The target is a DUF2922 domain-containing protein from Eubacteriales, possibly a single domain of it.

Target sequence: MKLWIKTYVGDKITNSIVLSKKGVSRDVFDEMLKEAVDAFDLSTPVVLSQHFHHFANYNSVKFLPRDFVEPVDFDKLVVENVKED

Starting antibody Fv, with heavy (HC) and light (LC) chains each numbered sequentially: VH: DVQLQESGPSLVKPSQTLSLTCSVTGDSSNILNWSWIRKFPGNRLEYMGFVDQDGETEYNPSLKSRISITRDTSKNQYYLDLNSVTTEDTATYYCANGSLEYWGQGTLVTVSA VL: DIVLTQSPATLSVTPGNSVSLSCRASQSVDDYLHWYQQKSHESPRLLIKYASQSLSGIPSRFSGSGSGTDFTLSINSVETEDFGMYFCQQDLGSLSTFGGGTKLEIK

Backbone model:
């Protein structure tokens, strides 16, 4: 699974990372998300089952400031499943 | 592109199990979840549930004691079993991907004595 | 359970006129609201995703608006091929639900 993980302020990307790992499970998703937010110097958002289900259905999911325990300075964090070469 | 096609019996007797197959052809490499939806007479749509890549499922609570959605990844096929059917289960049944962008043609299943 | 209520149930229109179809959610679904068209003897067709996002291959006369609980599908200058059923669908929760549909028919 190859993920493009970004934060936005308005239309501007403020953080960006591309990660690749084998597998497509919820555990792999959680691990990749944690790696990305660690790289952005952010806490991990609260991930509910509907976040992962939406990601699995649409190859994309967003996390809003309300999904983070600590205040954040971006409008959304987007996890996008991109097609591997 | 991806194509989906439902197959199975068009007539099922009450109290029996309705069993349908969704066959998927084309490029489905970026599709993770697979869904079943039905349309009743009178144009009401009902989302039935999905199966994911790990074989995990989530079902409509109104069906959860009667429904089973399974997969065979080697055949690229997805299955719907609905137990203990009544005439109220008469509907057109569709398979679709998780985002409901790609749909099969639909198959009408009539439950009648 | 998130209930989607569509109104009107039937909408009669002369081709060339514009229409708006309503979908109201029983609780906020943010922008996780999608619109479908289903013509006779066809499968549903996705028209608008995430309340207002257009899709490749969908005529520009279709547009969506709203967020939270109140959503609208607008069709500018209805064409004869547009007659059929229109459904809204939400997927904020674990499971999707559909509205009861609006039938668009020729006046």
């Amino acid at each position: 699974m190859k993920l493009w993980i970004k934060t936005y302020v308005g239309d501007k990307i403020t953080n960006s990372i591309v990660l690749s790992k084998k597998g497509v499970s919820r555990d792999v998703f959680d691990e990749m998300l944690k790696e990305a937010v660690d790289a952005f110097d952010l806490s991990t958002p609260v991930v509910l089952s509907q976040h992962f289900h939406h990601f699995a259905n649409y190859n994309s999911v967003k996390f809003l400031p309300r999904d983070f325990v600590e205040p954040v300075d971006f409008d959304k964090l987007v996890v996008e499943n991109v097609k591997e070469d | 592109d991806v194509q989906l096609q439902e197959s199975g019996p068009s007539l099922v007797k009450p109290s029996q199990t309705l069993s349908l197959t969704c066959s998927v052809t084309g490029d489905s490499s970026n599709i993770l979840n697979w869904s079943w939806i039905r349309k009743f007479p009178g144009n009401r749509l009902e989302y039935m549930g999905f199966v994911d890549q790990d074989g995990e499922t989530e079902y409509n609570p109104s069906l959860k004691s009667r429904i089973s959605i399974t997969r065979d990844t080697s055949k690229n096929q997805y299955y719907l079993d609905l137990n203990s059917v009544t005439t109220e289960d008469t509907a057109t049944y569709y398979c679709a991907n998780g985002s409901l962008e790609y749909w099969g043609q639909g198959t009408l299943v009539t439950v009648s004595a | 359970d998130i209930v989607l209520t569509q109104s009107p149930a039937t909408l009669s229109v002369t081709p060339g006129n514009s229409v708006s179809l309503s979908c109201r959610a029983s609780q906020s679904v943010d922008d996780y609201l999608h619109w479908y068209q289903q013509k006779s003897h066809e499968s549903p067709r996705l028209l608008i995703k995430y309340a207002s996002q257009s899709l490749s291959g969908i005529p520009s006369r279709f547009s969506g608006s709203g967020s939270g609980t109140d959503f609208t599908l607008s069709i500018n200058s209805v064409e004869t091929e547009d007659f059929g059923m229109y459904f809204c669908q939400q997927d904020l929760g674990s499971l999707s639900t559909f509205g009861g549909g609006t039938k668009l028919e020729i006046k």

All structures and binding changes described here are computational predictions, not experimental observations.

## Design 1

HC S99R, in CDR-H3, gives a poorer predicted binder than the starting design. The serine lies against target Y58 and makes a backbone-to-backbone hydrogen bond with target N57. With arginine, the model cannot place the antibody reliably, so the new contacts are unknown. A long, charged side chain may be hard to accommodate where the two backbones come so close. The starting design remains the running best.

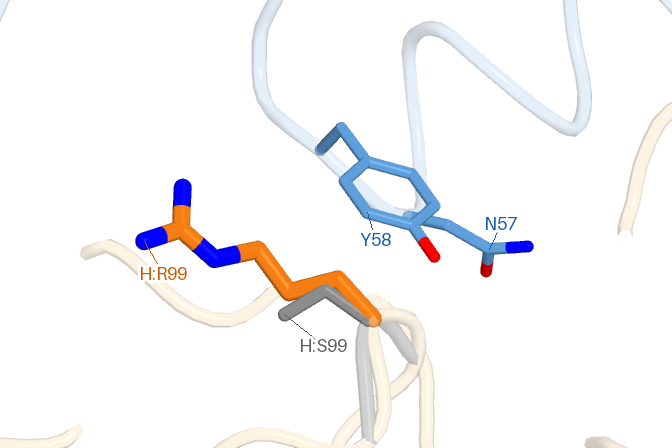
HC S99R near target N57 and Y58, with the variant overlaid on the earlier design's pose, the old side chain in gray, the new one in orange and target residues in blue. The close-ups each come from a single predicted structure, whose polar contacts are dashed; the text follows the consensus of the predictions, so the two can differ.

## Design 2

HC F50S, in CDR-H2, comes out ahead in the prediction. The phenylalanine rests against target H53, a helical residue, whereas the serine only grazes it. Losing a contact does not itself explain a gain, but the large ring may crowd the helix, and a small side chain may let neighboring residues settle more favorably. This design becomes the running best.

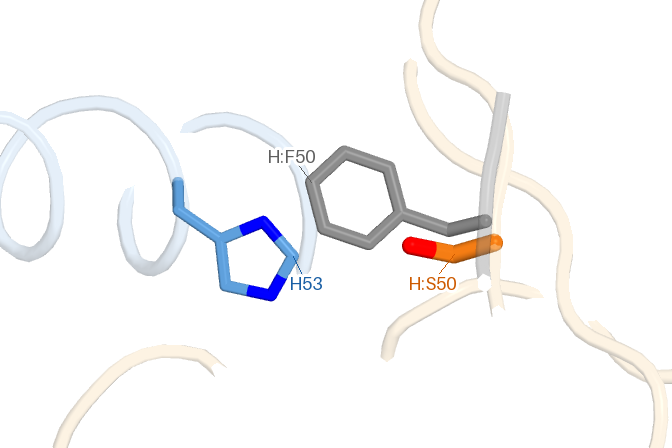
HC F50S beside target H53.

## Design 3

With LC Y32R+D91E, in CDR-L1 and CDR-L3 respectively, the modelled interface deteriorates. LC Y32 lies against target H54 and K62; the arginine keeps contact with H54 and hydrogen-bonds to it, but no longer reaches K62. LC D91 both touches and hydrogen-bonds to target Y58, while the longer glutamate still touches the ring but bonds to target H54 instead.

Elsewhere, LC H34 loses its hydrogen bond to target Y58, LC D30 its salt bridge to target R66, and HC Q53 its hydrogen bond to the backbone of target V24. The new bonds to H54 apparently do not make up for this wider disruption, though the effects of the two edits cannot be separated. Neither is kept.

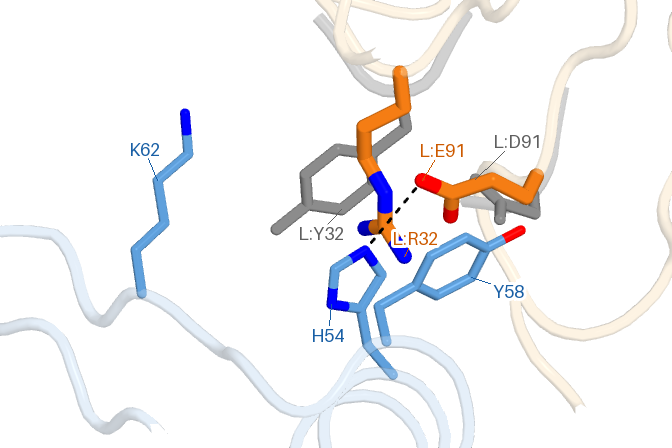
LC Y32R+D91E with target H54, Y58 and K62.

## Design 4

LC Y32F makes predicted binding much weaker than in the running best. The edit removes only the hydroxyl from the ring that meets target H54 and K62, yet no dependable binding pose emerges. A polar tip may matter between these polar target side chains. However, the tyrosine shows no hydrogen bond to the target, so its contacts do not explain the size of the loss. The tyrosine stays.

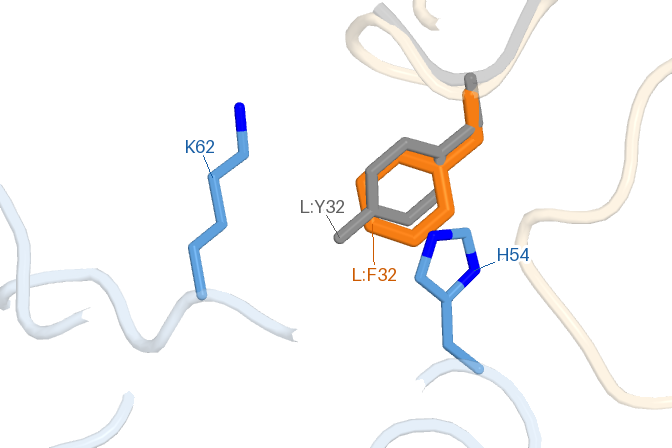
LC Y32F beside target H54 and K62.

## Design 5

HC N30D, in CDR-H1, comes out behind in the prediction. Asparagine and aspartate make the same backbone hydrogen bond to N59, in a target loop. The edit preserves side-chain size while replacing a neutral amide with a negative charge, but the unchanged contact offers no explanation for the decline. It is not carried forward.

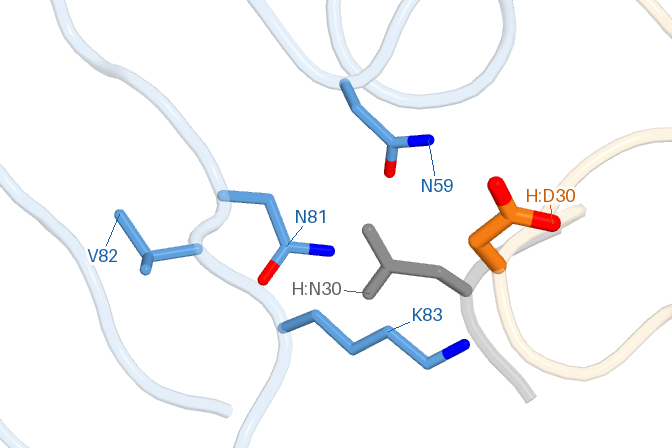
HC N30D near target N59, N81, V82 and K83.

## Design 6

HC N33I+LC D31N, in CDR-H1 and CDR-L1, is a much poorer predicted binder. In the running best, HC N33 sits against target A56 and N57 and hydrogen-bonds to N57, while LC D31 forms a salt bridge with K62 on a target strand. The variant's placement is too uncertain to assign contacts. An isoleucine side chain cannot hydrogen-bond, and a neutral asparagine cannot form a salt bridge, so either edit or both could be responsible. Both are discarded.

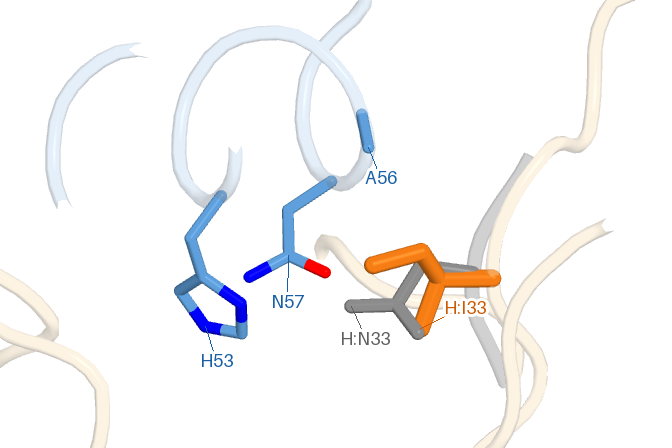
HC N33I beside target H53, A56 and N57.

## Design 7

HC Q53D, in CDR-H2, leaves predicted binding essentially unchanged. The glutamine touches V24, in a target loop, and hydrogen-bonds to its backbone. The shorter aspartate makes no persistent contact with the target, and neighboring HC D54 also loses touch with target S25. That these losses cost so little suggests that the glutamine's interactions contribute little in this design. The running best is unchanged.

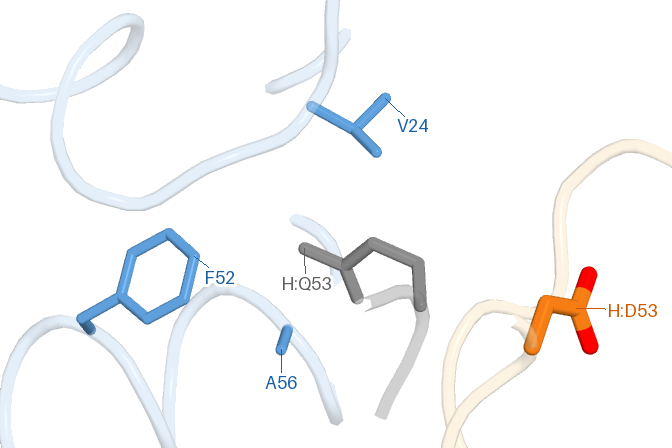
HC Q53D near target V24, F52 and A56.

## Design 8

The modelled interface deteriorates sharply with HC N33D. The model finds no reliable arrangement to replace the one in which the asparagine touches target A56 and hydrogen-bonds to target N57. Aspartate is almost the same shape, but it lacks the amide's hydrogen-bond donor and brings a negative charge against the helix. Together with design 6, this suggests that the position needs a donor, and that matching the size is not enough. The asparagine is retained.

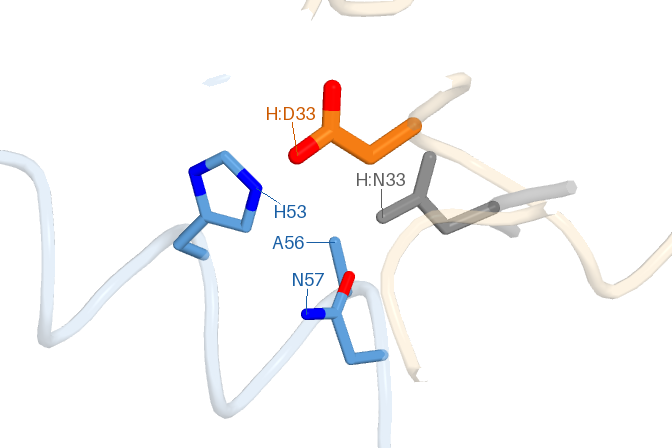
HC N33D beside target H53, A56 and N57.

## Design 9

LC D31I falls far behind the running best in the prediction. A branched hydrocarbon replaces the carboxylate that pairs with target K62, and the resulting complex cannot be modelled with confidence. The likely cost is the loss of the lysine's charged partner. That reading also fits design 6, where asparagine removes the same charge alongside another edit. The aspartate stays.

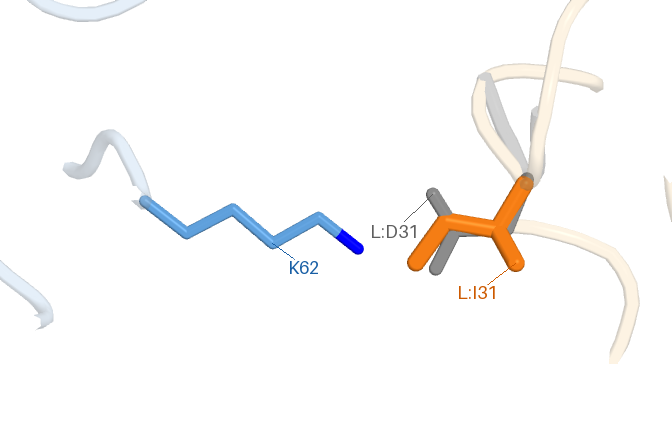
LC D31I near target K62, with the variant overlaid on the earlier design's pose.

## Design 10

For HC G98K, in CDR-H3, predicted binding is much weaker. The glycine makes only glancing contact with target N57, and the lysine variant has no trustworthy pose. Glycine may be needed because there is little room here, or because it permits a loop conformation that other residues disfavor. As in design 1, a long, positive side chain in this loop is not carried forward.

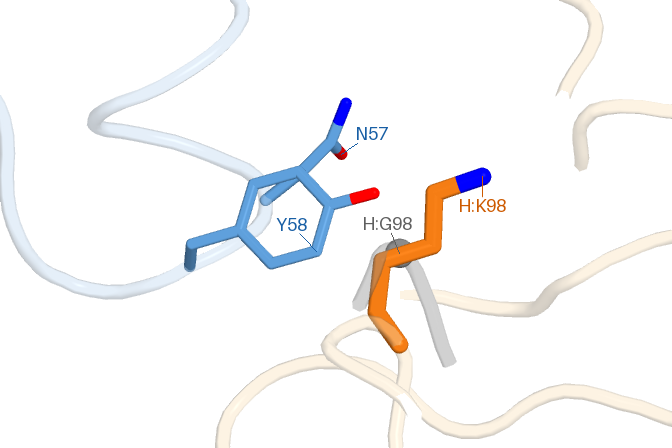
HC G98K near target N57 and Y58.

## Design 11

HC Q53V+LC Y50W, in CDR-H2 and CDR-L2, is a much better predicted binder. The valine gives up the glutamine's hydrogen bond to the target V24 backbone, but keeps contact with V24 and adds target F52. Both are hydrophobic and plausibly suit a compact nonpolar partner.

LC Y50 touches target H54 and Y58 and hydrogen-bonds to H54, whereas the tryptophan sets its broader ring against Y58 alone. Target H54 meanwhile gains a backbone hydrogen bond from LC L92. Better nonpolar packing may outweigh the lost side-chain hydrogen bonds, but neither edit is tested alone, so the credit belongs to the pair. Both join HC F50S in the new running best.

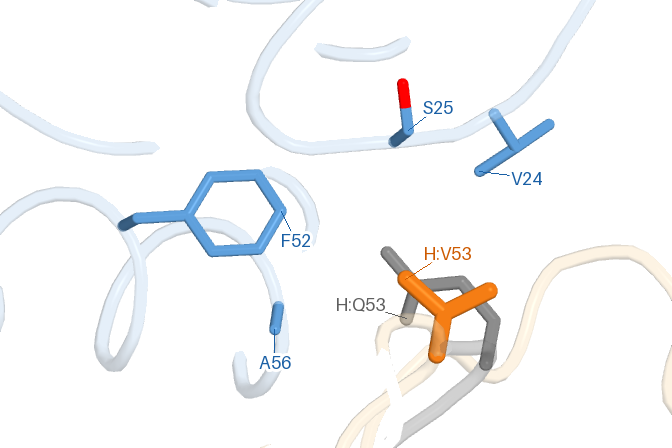
HC Q53V with target V24, S25, F52 and A56.

## Design 12

HC S50F, which restores the starting residue, comes out behind in the prediction. The ring again rests on target H53, which the serine hardly reaches, but HC E58 loses contact with that histidine and HC L32 loses contact with target F55. This supports the inference from design 2 that bulk here interferes with the fit of other residues. Serine is favored in both backgrounds and is kept.

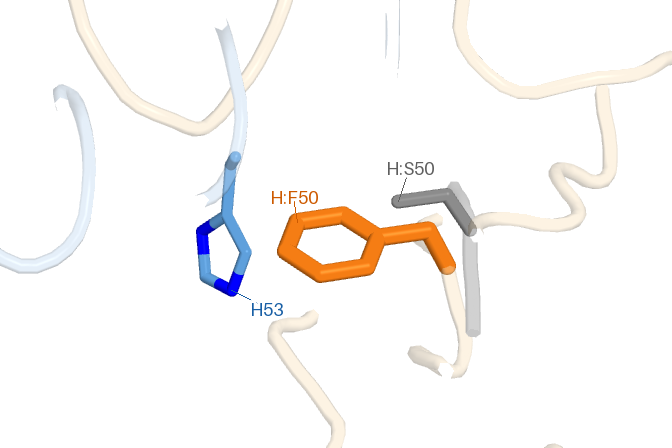
HC S50F beside target H53.

## Design 13

With HC N33R+D54T, in CDR-H1 and CDR-H2, predicted binding is weaker. In the running best, HC N33 hydrogen-bonds to target H53 and N57 and touches target A56. Arginine preserves these interactions, consistent with the need for a donor, and also lies against H53. HC D54 touches target S25 and hydrogen-bonds to the backbone of target R26; threonine gives up both and meets target F52 instead.

HC S99 also regains the backbone hydrogen bond to target N57 that is absent from the running best. The cost may come from losing the aspartate's hold or from accommodating the arginine, and the paired edits leave this unresolved. Neither is kept.

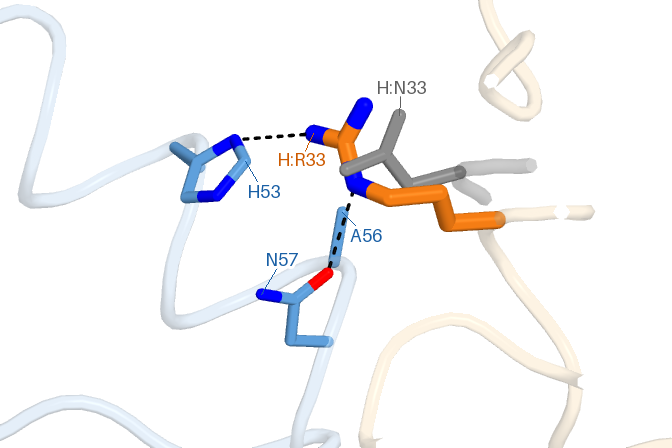
HC N33R with target H53, A56 and N57.

## Design 14

The modelled interface improves with HC N30R. The backbone hydrogen bond to target N59 persists, and the arginine additionally lies along target N59 and K83 and hydrogen-bonds to the backbone of target N81. Its length and donor groups probably let it reach a strand near the target's C-terminus, which neither asparagine nor aspartate engages. Simple charge pairing does not explain the preference, since target K83 is also positive. This design becomes the running best.

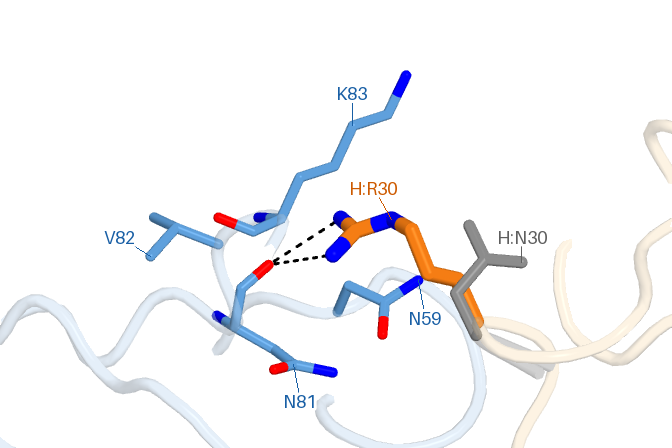
HC N30R with target N59, N81, V82 and K83.

## Design 15

HC L32Y+LC A51V, in CDR-H1 and CDR-L2, comes out ahead in the prediction. The leucine touches target V24, F55 and A56. Tyrosine retains V24 and A56 and exchanges F55 for N59, and its ring and hydroxyl may suit this mix of nonpolar and polar neighbors. Neither alanine nor valine at LC 51 makes lasting contact with the target. The visible change is therefore at HC 32, but an indirect effect of the valine cannot be excluded. Both edits are kept.

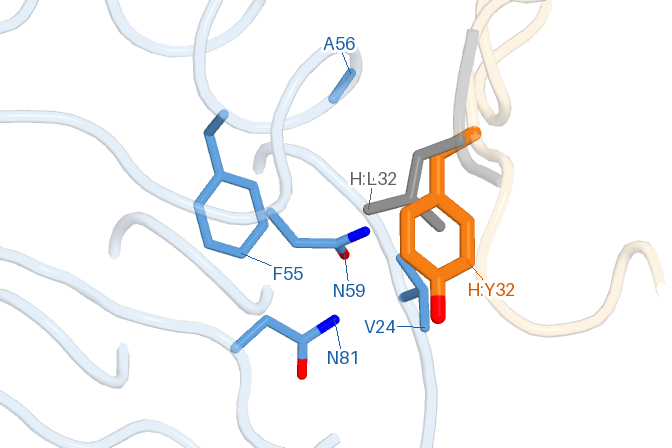
HC L32Y with target V24, F55, A56, N59 and N81.

## Final design and target preferences

Design 15 is the best overall, carrying HC N30R+L32Y+F50S+Q53V and LC Y50W+A51V. It is a much better predicted binder than the starting design, and its interface is modelled with confidence.

Final sequence: VH: DVQLQESGPSLVKPSQTLSLTCSVTGDSSRIYNWSWIRKFPGNRLEYMGSVDVDGETEYNPSLKSRISITRDTSKNQYYLDLNSVTTEDTATYYCANGSLEYWGQGTLVTVSA VL: DIVLTQSPATLSVTPGNSVSLSCRASQSVDDYLHWYQQKSHESPRLLIKWVSQSLSGIPSRFSGSGSGTDFTLSINSVETEDFGMYFCQQDLGSLSTFGGGTKLEIK

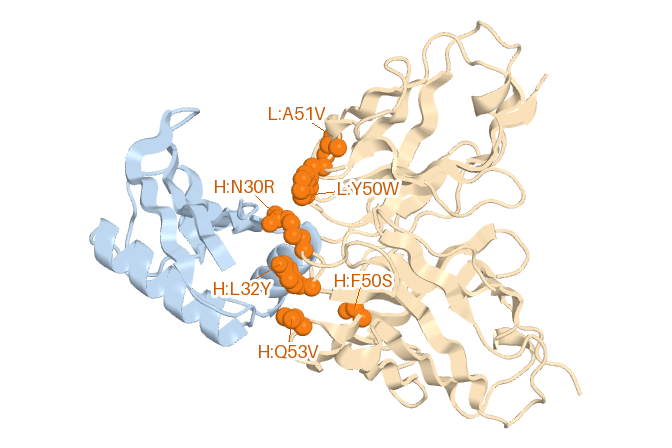
The whole final complex, with the target in pale blue, the binder in pale orange and side chains that differ from the start as orange spheres.

The predictions favor a binder that surrounds the target's helical stretch from F52 to Y58. On the light-chain side, target Y58 takes an aromatic partner at LC W50, contact from HC S99, and hydrogen bonds from LC H34 and D91. The CDR-L3 backbone bonds to target H53 and H54. Acidic LC D30 and D31 pair with target R66 and K62, and LC 32 is best left as tyrosine.

On the heavy-chain side, the predictions favor a hydrogen-bond donor at HC 33 facing target H53 and N57, with asparagine in the best design. They also favor a small residue at HC 50 and a long donor at HC 30, where the final arginine reaches the backbones of target N81 and V82. HC V53 and Y32 cover the nonpolar surface around target V24, F52 and A56, although each is supported only as part of a pair of edits. HC D54 holds the adjacent target S25 and R26.

The changes to avoid, according to the predictions, are long, positive side chains at HC 98 or 99, aspartate at HC 30 or 33, phenylalanine at HC 50, and removal of the LC D31 charge or the LC Y32 hydroxyl.